# Editing a minibinder against a DinB-like protein

The target is a DinB-like domain-containing protein from Bacteroidota.

Target sequence: MSKLNFNFIFKNAFDTFKVFETIPVEISGILIEGHSKTIWQTLNHLIIWREFQIEKLNNIDSKIDFNESESWIFEWKPNNLNEWKTKIEEFKNQTEQIERIILNLDLSDLKLNEKLKLIQDSSTHLSFHLGEIILIARQKNEYPKPEEMNEFLNQ

Starting binder sequence: MKEEKEEKEKQKKLLKMLIKIFIEQIRKVEEIMDNTDDPDTNRIAAPQLAHLRRILRKLIEQLNKV

Computed backbone of the complex, before any changes:
Amino acid sequence: MSKLNFNFIFKNAFDTFKVFETIPVEISGILIEGHSKTIWQTLNHLIIWREFQIEKLNNIDSKIDFNESESWIFEWKPNNLNEWKTKIEEFKNQTEQIERIILNLDLSDLKLNEKLKLIQDSSTHLSFHLGEIILIARQKNEYPKPEEMNEFLNQ
Amino acid sequence: MKEEKEEKEKQKKLLKMLIKIFIEQIRKVEEIMDNTDDPDTNRIAAPQLAHLRRILRKLIEQLNKV
């Protein structure tokens, strides 16, 4: 019997963590014309949203006024390579945590439908921002072109 | 055996509920794309639609294995 898992919900077509492994720290703080946020700011935005998502899925209502605008940090770039790698690892751990929470959802929970909608929103939110990150990286020639993606993802 | 059967029914119910949620969101994004000619909106919505459809396919595949 195949074991059920939900890792595909946040892995998507780009293999989320392969994206972050590919992007050099040197472009993580570049602000490109037509964009209002850097890759570093977007990664931190995803992490802050993941904290909120995990709290809601665990029935923890610790933030009365979670505000999307407050989920963006001021710093444009990481202080160093170690901070960059540490934040990527933090996001990876959060994603694994939320995948485990999904497997263990209580089907009798009165908030179940709300939680399932949050899971879908979280998946879509990641896909949107991952696309922004990839566009920046491609403009800097630091990410494979569309025609190279099949070979790149199968490595 | 009884625990394994109950776990499979739980998994089926969860997958069916997720499938419904993803179908609903796909329809919303399709409606957005049908109601606009704005290229910038479609450039953003099309990859999201592709993402949602990919997840839906994976959910259906998982359901068929249960």
């Amino acid at each position: 019997m195949s074991k059920l898992n939900f890792n595909f919900i946040f892995k998507n077509a780009f293999d989320t963590f392969k994206v972050f492994e590919t992007i050099p720290v040197e472009i993580s703080g570049i602000l490109i014309e037509g964009h209002s946020k850097t890759i570093w700011q977007t990664l931190n935005h995803l992490i802050i949203w993941r904290e909120f998502q995990i709290e809601k899925l665990n029935n923890i209502d610790s933030k009365i006024d979670f505000n999307e605008s407050e989920s963006w940090i001021f710093e444009w770039k990481p202080n160093n390579l170690n901070e960059w790698k540490t934040k990527i690892e933090e996001f990876k751990n959060q994603t694994e945590q939320i995948e485990r929470i999904i497997l263990n959802l209580d089907l009798s929970d009165l908030k179940l439908n709300e939680k399932l909608k949050l899971i879908q929103d979280s998946s879509t939110h990641l896909s949107f921002h991952l696309g922004e990150i990839i566009l920046i990286a491609r403009q800097k020639n630091e990410y494979p072109k569309p025609e190279e993606m099949n070979e790149f993802l199968n490595q | 055996m009884k625990e394994e059967k109950e776990e499979k029914e739980k998994q089926k119910k969860l997958l069916k509920m997720l499938i419904k949620i993803f179908i609903e969101q796909i329809r919303k994004v399709e409606e957005i794309m049908d109601n606009t000619d704005d290229p910038d909106t479609n450039r953003i919505a099309a990859p999201q639609l592709a993402h949602l459809r990919r997840i839906l396919r994976k959910l259906i595949e998982q359901l068929n294995k249960v």

All structures and binding outcomes here are computed predictions, not measurements.

## I21→K + R54→L + Q62→A + K65→G

These edits score far below the starting binder, which remains the working design. No reliable complex emerges, so only the old contacts offer clues. Binder I21 lay against target L116, K117 and Q120, R54 against target A13, and Q62 against target L4 and F8. Several patches may be disturbed at once.

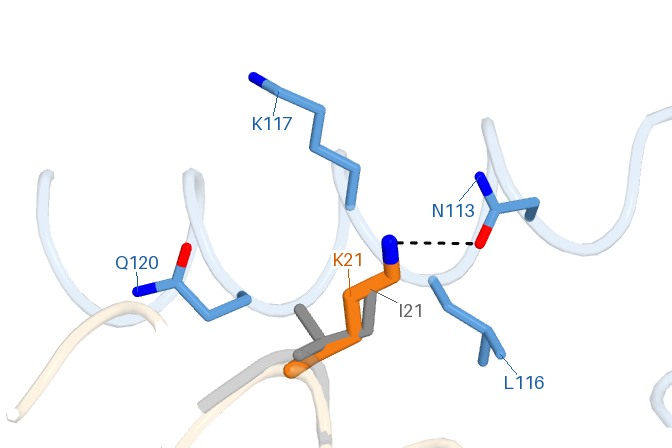
Binder edit I21→K, old side chain gray and new orange, with target L116, K117 and Q120 in blue. Only one of the repeated predictions is pictured each time, with dashes for its possible hydrogen bonds; the text goes by what most predictions agree on, which may be fewer bonds.

## K8→Y + F22→N

Predicted affinity is much lower with this pair. Binder Y8 rests on target M1, which the lysine only grazed, but N22 nearly loses the phenylalanine's contact with target Q120. Trading a large hydrophobic ring for a small polar amide is the likelier cost.

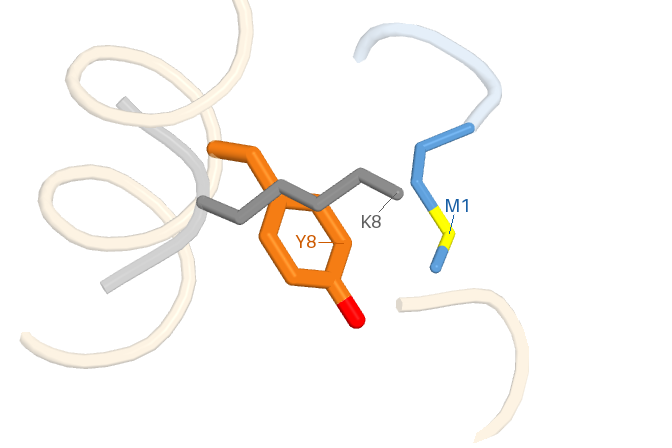
Binder edit K8→Y beside target M1.

## K28→E + T41→I + R43→G + H51→N

This design scores about level with the working design and is not kept. Binder positions 28, 41 and 43 make no lasting target contact before or after. N51 gives up the histidine's hydrogen bonds to target S123, though new ones elsewhere, to target K117 and the F8 backbone, may compensate.

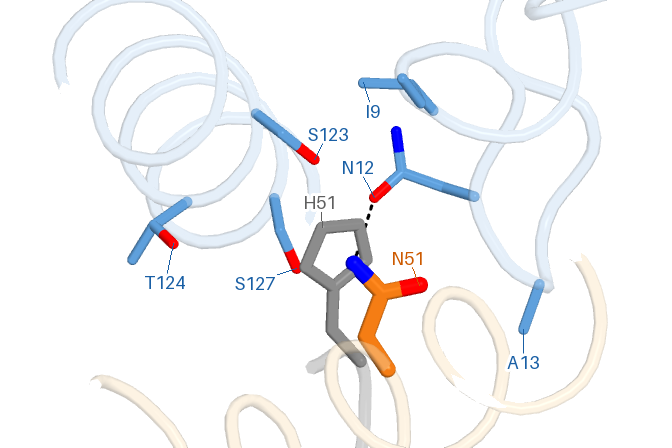
Binder edit H51→N among target N12, A13, S123 and S127.

## Q25→M + L52→Q

Together, these edits lower predicted affinity sharply. Binder M25 still meets target Q120, and Q52 replaces leucine's packing there with hydrogen bonds to target Q120 and T124. However, binder Q48 and R54 lose their packing. New hydrogen bonds may not repay the cost of drawing a polar group out of water.

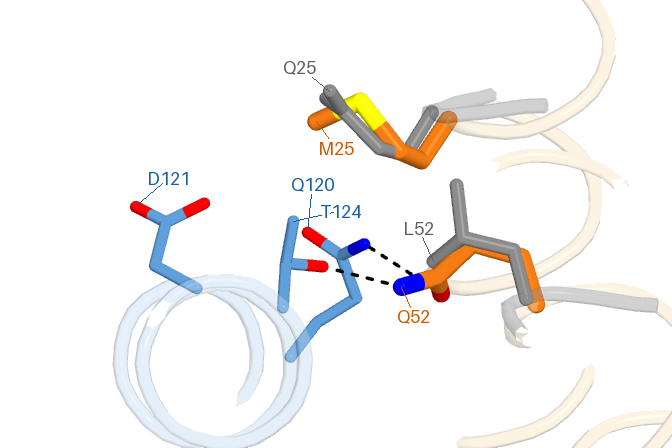
Binder edits L52→Q + Q25→M near target Q120, D121 and T124.

## L14→M + Q25→H + Q48→V + L59→S

The result falls far below the working design, with no dependable binding arrangement. Binder L14 had nestled against target F6 and L107, and L59 against target F8. A small polar serine is plausibly a poor partner for that ring, though any of the edits could contribute.

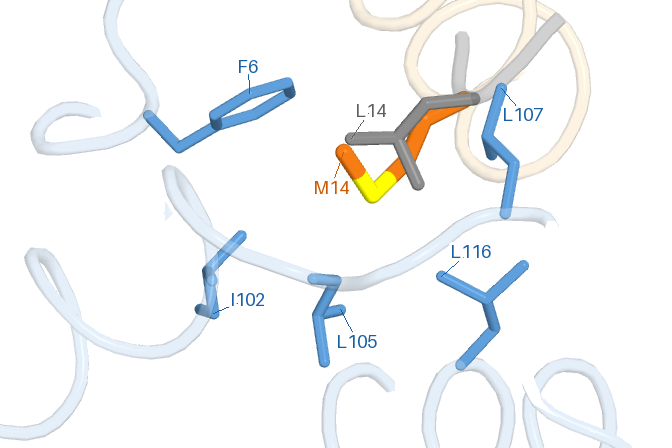
Binder edit L14→M with target F6, L105 and L107.

## K10→Y + M17→L

This pair scores above the starting binder and becomes the working design. Where binder K10 simply leaned on target L107, Y10 covers both L105 and L107 and hydrogen-bonds to the target backbone at L103 and L105. Tyrosine suits such a spot, offering a ring to the leucines and a hydroxyl to the backbone. Binder L17 keeps target L116 but loses L112, so Y10 is the likelier contributor, although neither edit is tested alone.

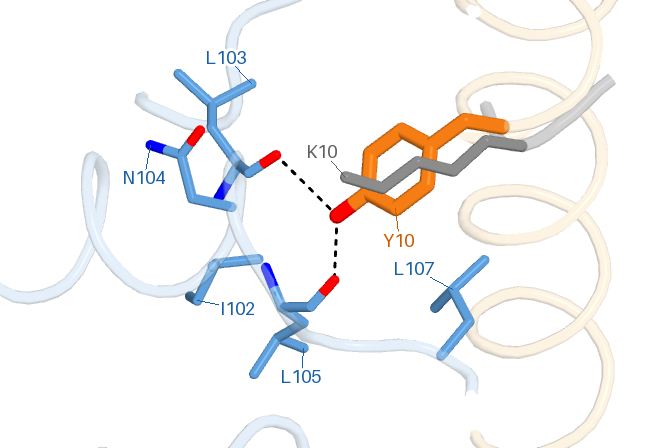
Binder edit K10→Y beside target L103, L105 and L107.

## L59→T + K65→H

Against the new working design, predicted affinity is far lower, and the binder cannot be placed reliably. Binder K65 had no stable target contact, whereas L59 touched target F6 and F8. Threonine is probably too short and polar for those rings.

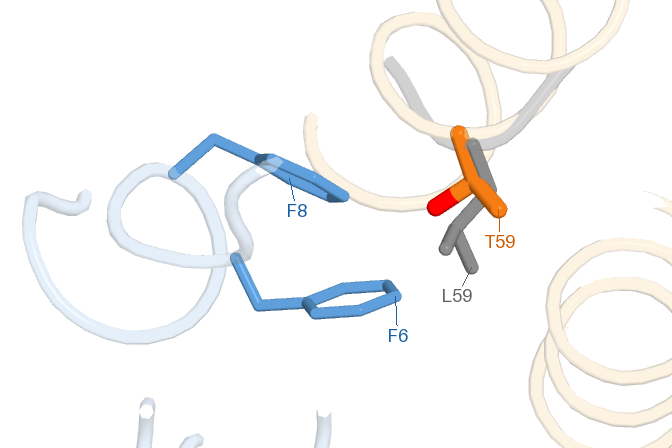
Binder edit L59→T with target F6 and F8.

## Q11→V + I21→T + Q48→T + I55→P

This combination scores far below the working design and yields no trustworthy complex. All the replaced residues touched the target, with binder I55 resting on target F8 and I9. Proline lacks the backbone hydrogen that a helix relies on, so it may distort the binder's second helix.

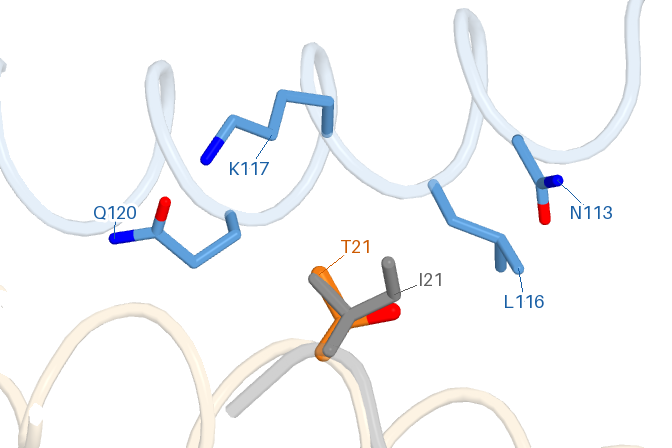
Binder edit I21→T near target L116, K117 and Q120.

## Q11→A + L17→M + I21→F + L59→I

A large drop in predicted affinity follows these edits. Binder M17 regains target L112, but A11 only brushes target L4, F21 loses target K117, and I59 loses target F6. All the new side chains are nonpolar, which suggests that shape matters as well as hydrophobicity.

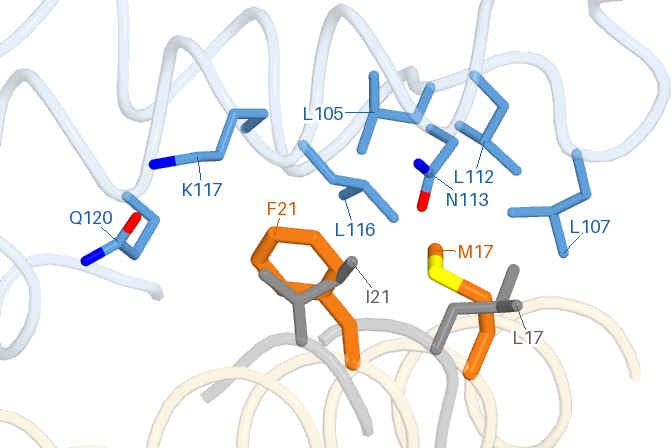
Binder edits I21→F + L17→M with target L112, L116, K117 and Q120.

## L15→A + F22→L + L52→P + Q62→M

Predicted affinity is much lower, and the binder's placement is uncertain. Alanine removes most of binder L15, which had covered target L4 and F6. Binder F22 and L52 both met target Q120; one now loses its ring, and the other becomes a proline that may kink its helix.

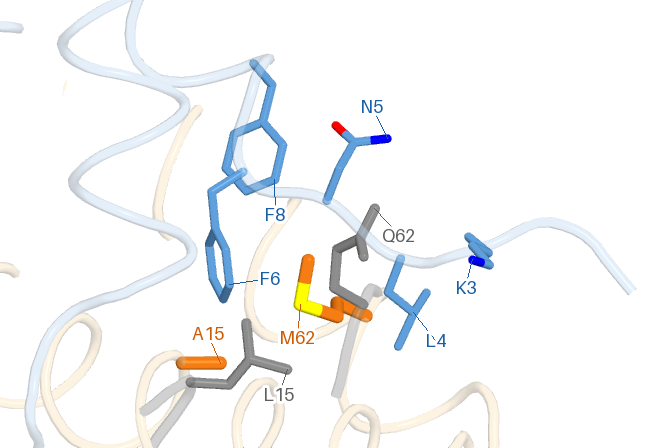
Binder edits Q62→M + L15→A near target L4, F6 and F8.

## Q25→K + H51→D

These edits leave predicted affinity essentially unchanged, so the working design stands. Binder K25 lies against target Q120, as the glutamine did. D51 leaves target S123, T124 and S127 and instead hydrogen-bonds to target N12 and the A13 backbone, while binder I44 gains target F128. The exchange appears roughly even.

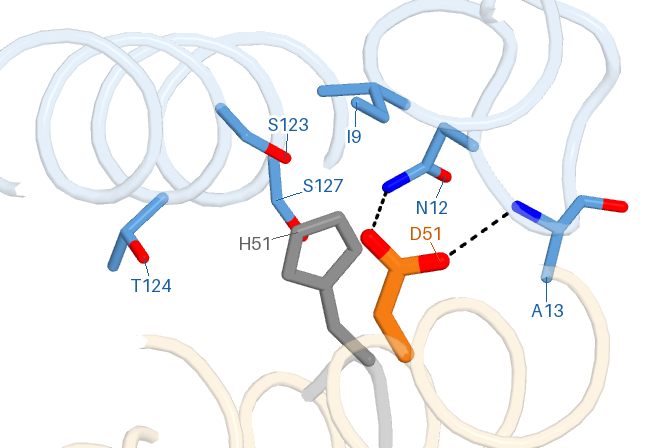
Binder edit H51→D among target N12, A13, S123 and S127.

## Q25→K + H51→N

This design also scores on a par with the working design and is set aside. Binder K25 holds its contact with target Q120, and N51 hydrogen-bonds to target N12 in place of S123. Since asparagine and aspartate fare alike beside K25, a negative charge at binder position 51 seems to add little.

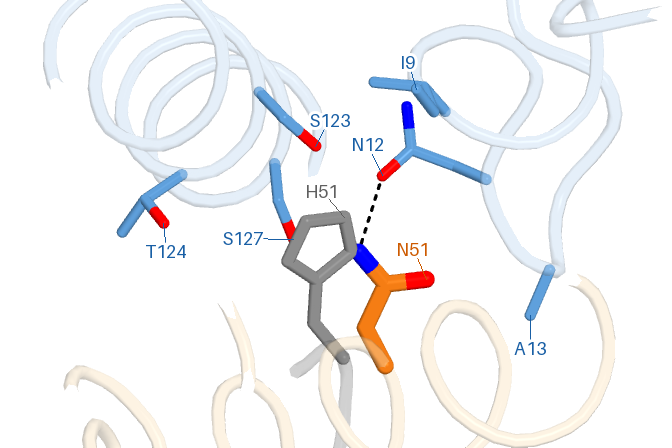
Binder edit H51→N with target N12, A13 and S123.

## L17→A + H51→D + L52→D + K65→A

Here predicted affinity is lower. Binder D51 hydrogen-bonds to target N12, S127 and the A13 backbone, but A17 scarcely reaches target L116, and D52 hardly meets target Q120. Losing both leucines plausibly outweighs the new polar contacts.

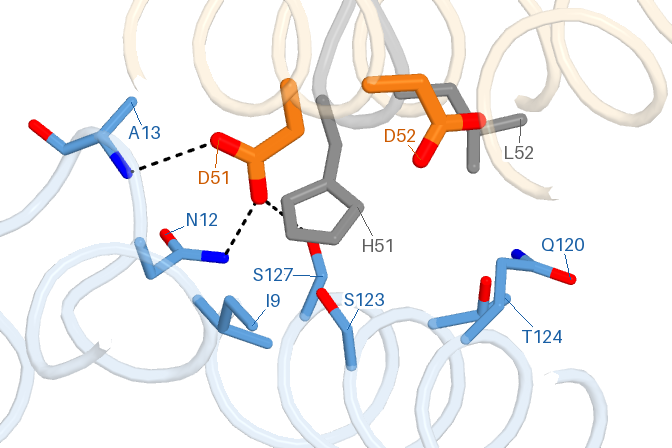
Binder edits H51→D + L52→D near target N12, A13, Q120 and S127.

## F22→L + Q48→A + I55→L + K65→F

These edits score far below the working design, leaving no credible complex to inspect. Binder F22 had touched target Q120, Q48 target T124, and I55 target F8 and I9. Leucine keeps positions 22 and 55 hydrophobic but may not reproduce their fit.

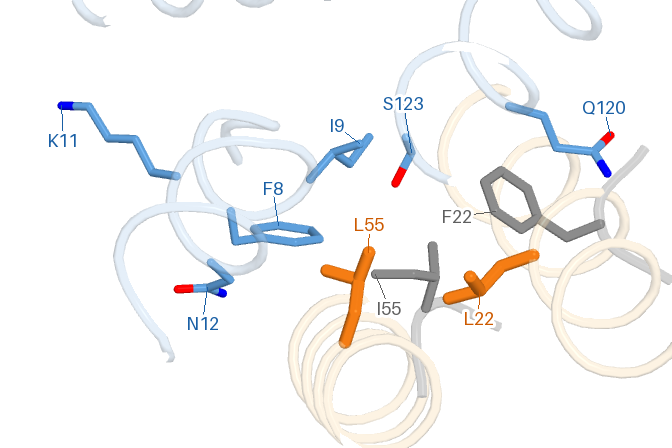
Binder edits I55→L + F22→L with target F8, I9 and Q120.

## K13→D + L18→A + F22→V + K65→E

Predicted affinity falls steeply, and no binding arrangement is well defined. Binder L18 had sat among target F6, L116 and I119. Shrinking it along with F22 probably hollows out the first helix's binding face, while aspartate lacks the long chain that binder K13 laid on target L107.

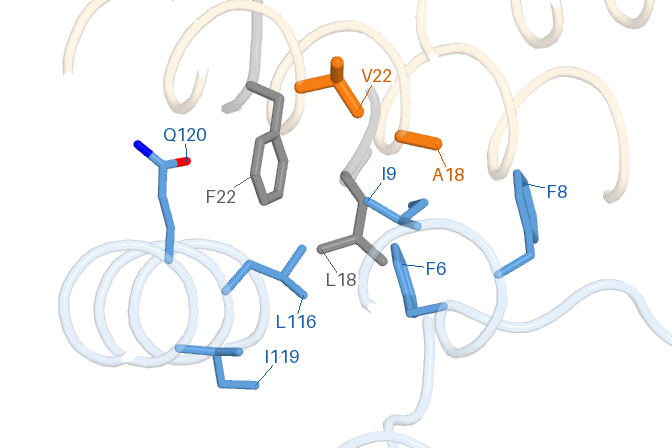
Binder edits L18→A + F22→V near target F6, L116, I119 and Q120.

## I21→V + L52→F

This pair scores far below the working design. Binder V21 keeps target L116 and Q120 but loses K117. F52 meets target T124 instead of Q120, and binder Q48 and H51 both lose their contact with that threonine. The bulky ring may be crowding its neighbours.

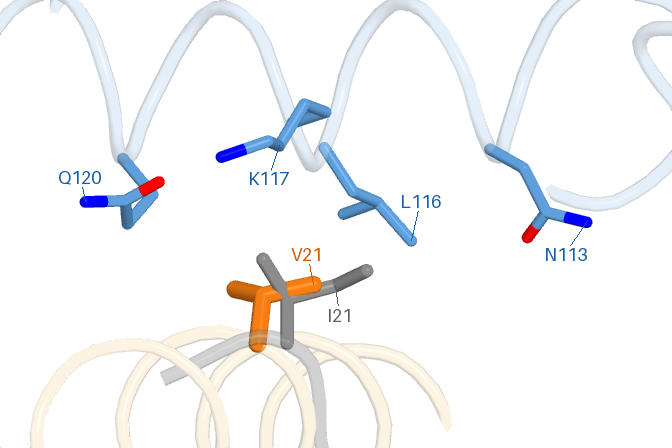
Binder edit I21→V beside target L116, K117 and Q120.

## L18→F + I21→Q

Predicted affinity holds about steady, and the pair is not carried forward. Binder F18 retains target F6, L116 and I119 and also reaches I9 and I102, while Q21 keeps the isoleucine's partners. The contacts do not explain why the extra packing brings no gain.

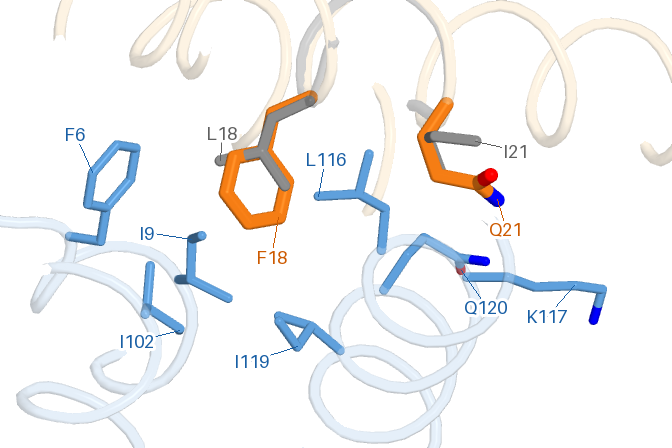
Binder edits L18→F + I21→Q among target F6, I9, I102, L116 and Q120.

## I21→V + Q25→K + Q48→I + H51→D

This design scores above the working design and replaces it. Binder I48 meets target F128, a natural partner for a hydrophobic side chain, where the glutamine met T124; binder I44 joins it there. D51 hydrogen-bonds to the target A13 backbone, V21 keeps target L116 and Q120, and K25 stays on Q120.

Because Q25→K + H51→D alone was neutral, the gain seems to need V21, I48 or both. Valine's presence here also points to F52 as the likelier problem in I21→V + L52→F.

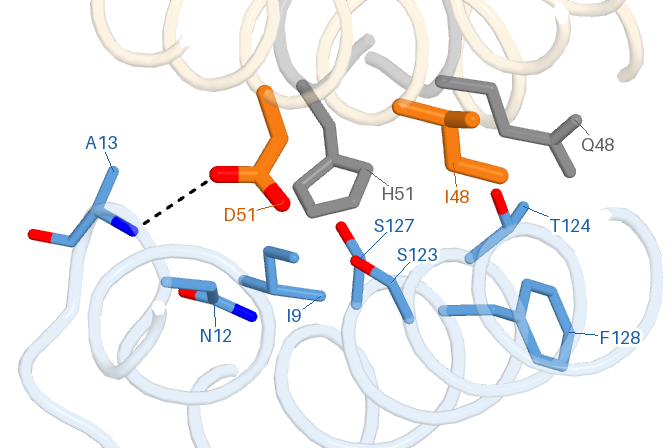
Binder edits H51→D + Q48→I with target N12, A13, T124 and F128.

## What the predictions favor

The best design carries K10→Y + M17→L + I21→V + Q25→K + Q48→I + H51→D and has higher predicted affinity than the start.

Final binder sequence: MKEEKEEKEYQKKLLKLLIKVFIEKIRKVEEIMDNTDDPDTNRIAAPILADLRRILRKLIEQLNKV

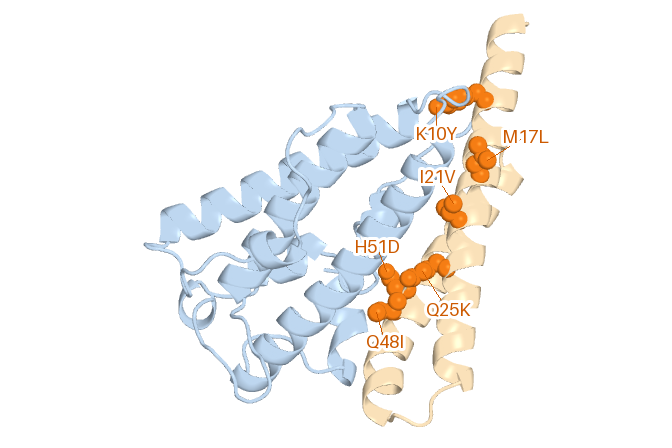
The final complex, with the target pale blue, the binder pale orange and side chains that differ from the start as orange spheres.

The predictions favor a closely fitted hydrophobic face spanning both binder helices. On the first, L14, L15, L17 and L18 cover target L4, F6, L105, L107 and L116, while Y10 combines ring packing with hydrogen bonds to the target backbone. Binder F22 supplies a large ring beside target Q120 and S123. On the second, I55 and L59 cover target F6, F8 and I9, and I44 and I48 extend the face to target F128.

Polar side chains suit the nearby target backbone, which binder D51, R54 and Q62 engage with hydrogen bonds. Some binder positions allow a choice in the combinations tried: histidine, asparagine or aspartate at 51, glutamine or lysine at 25, isoleucine, valine or glutamine at 21, and leucine or phenylalanine at 18.

The predictions disfavor prolines within the second helix and replacements of binder F22, L52, I55 or L59. Every design altering one of these scores lower, although always with other edits present. L52 no longer packs against the target in the best design, so it may instead support the binder's own fold. Across these designs, preserving that hydrophobic fit appears to matter more than adding contacts.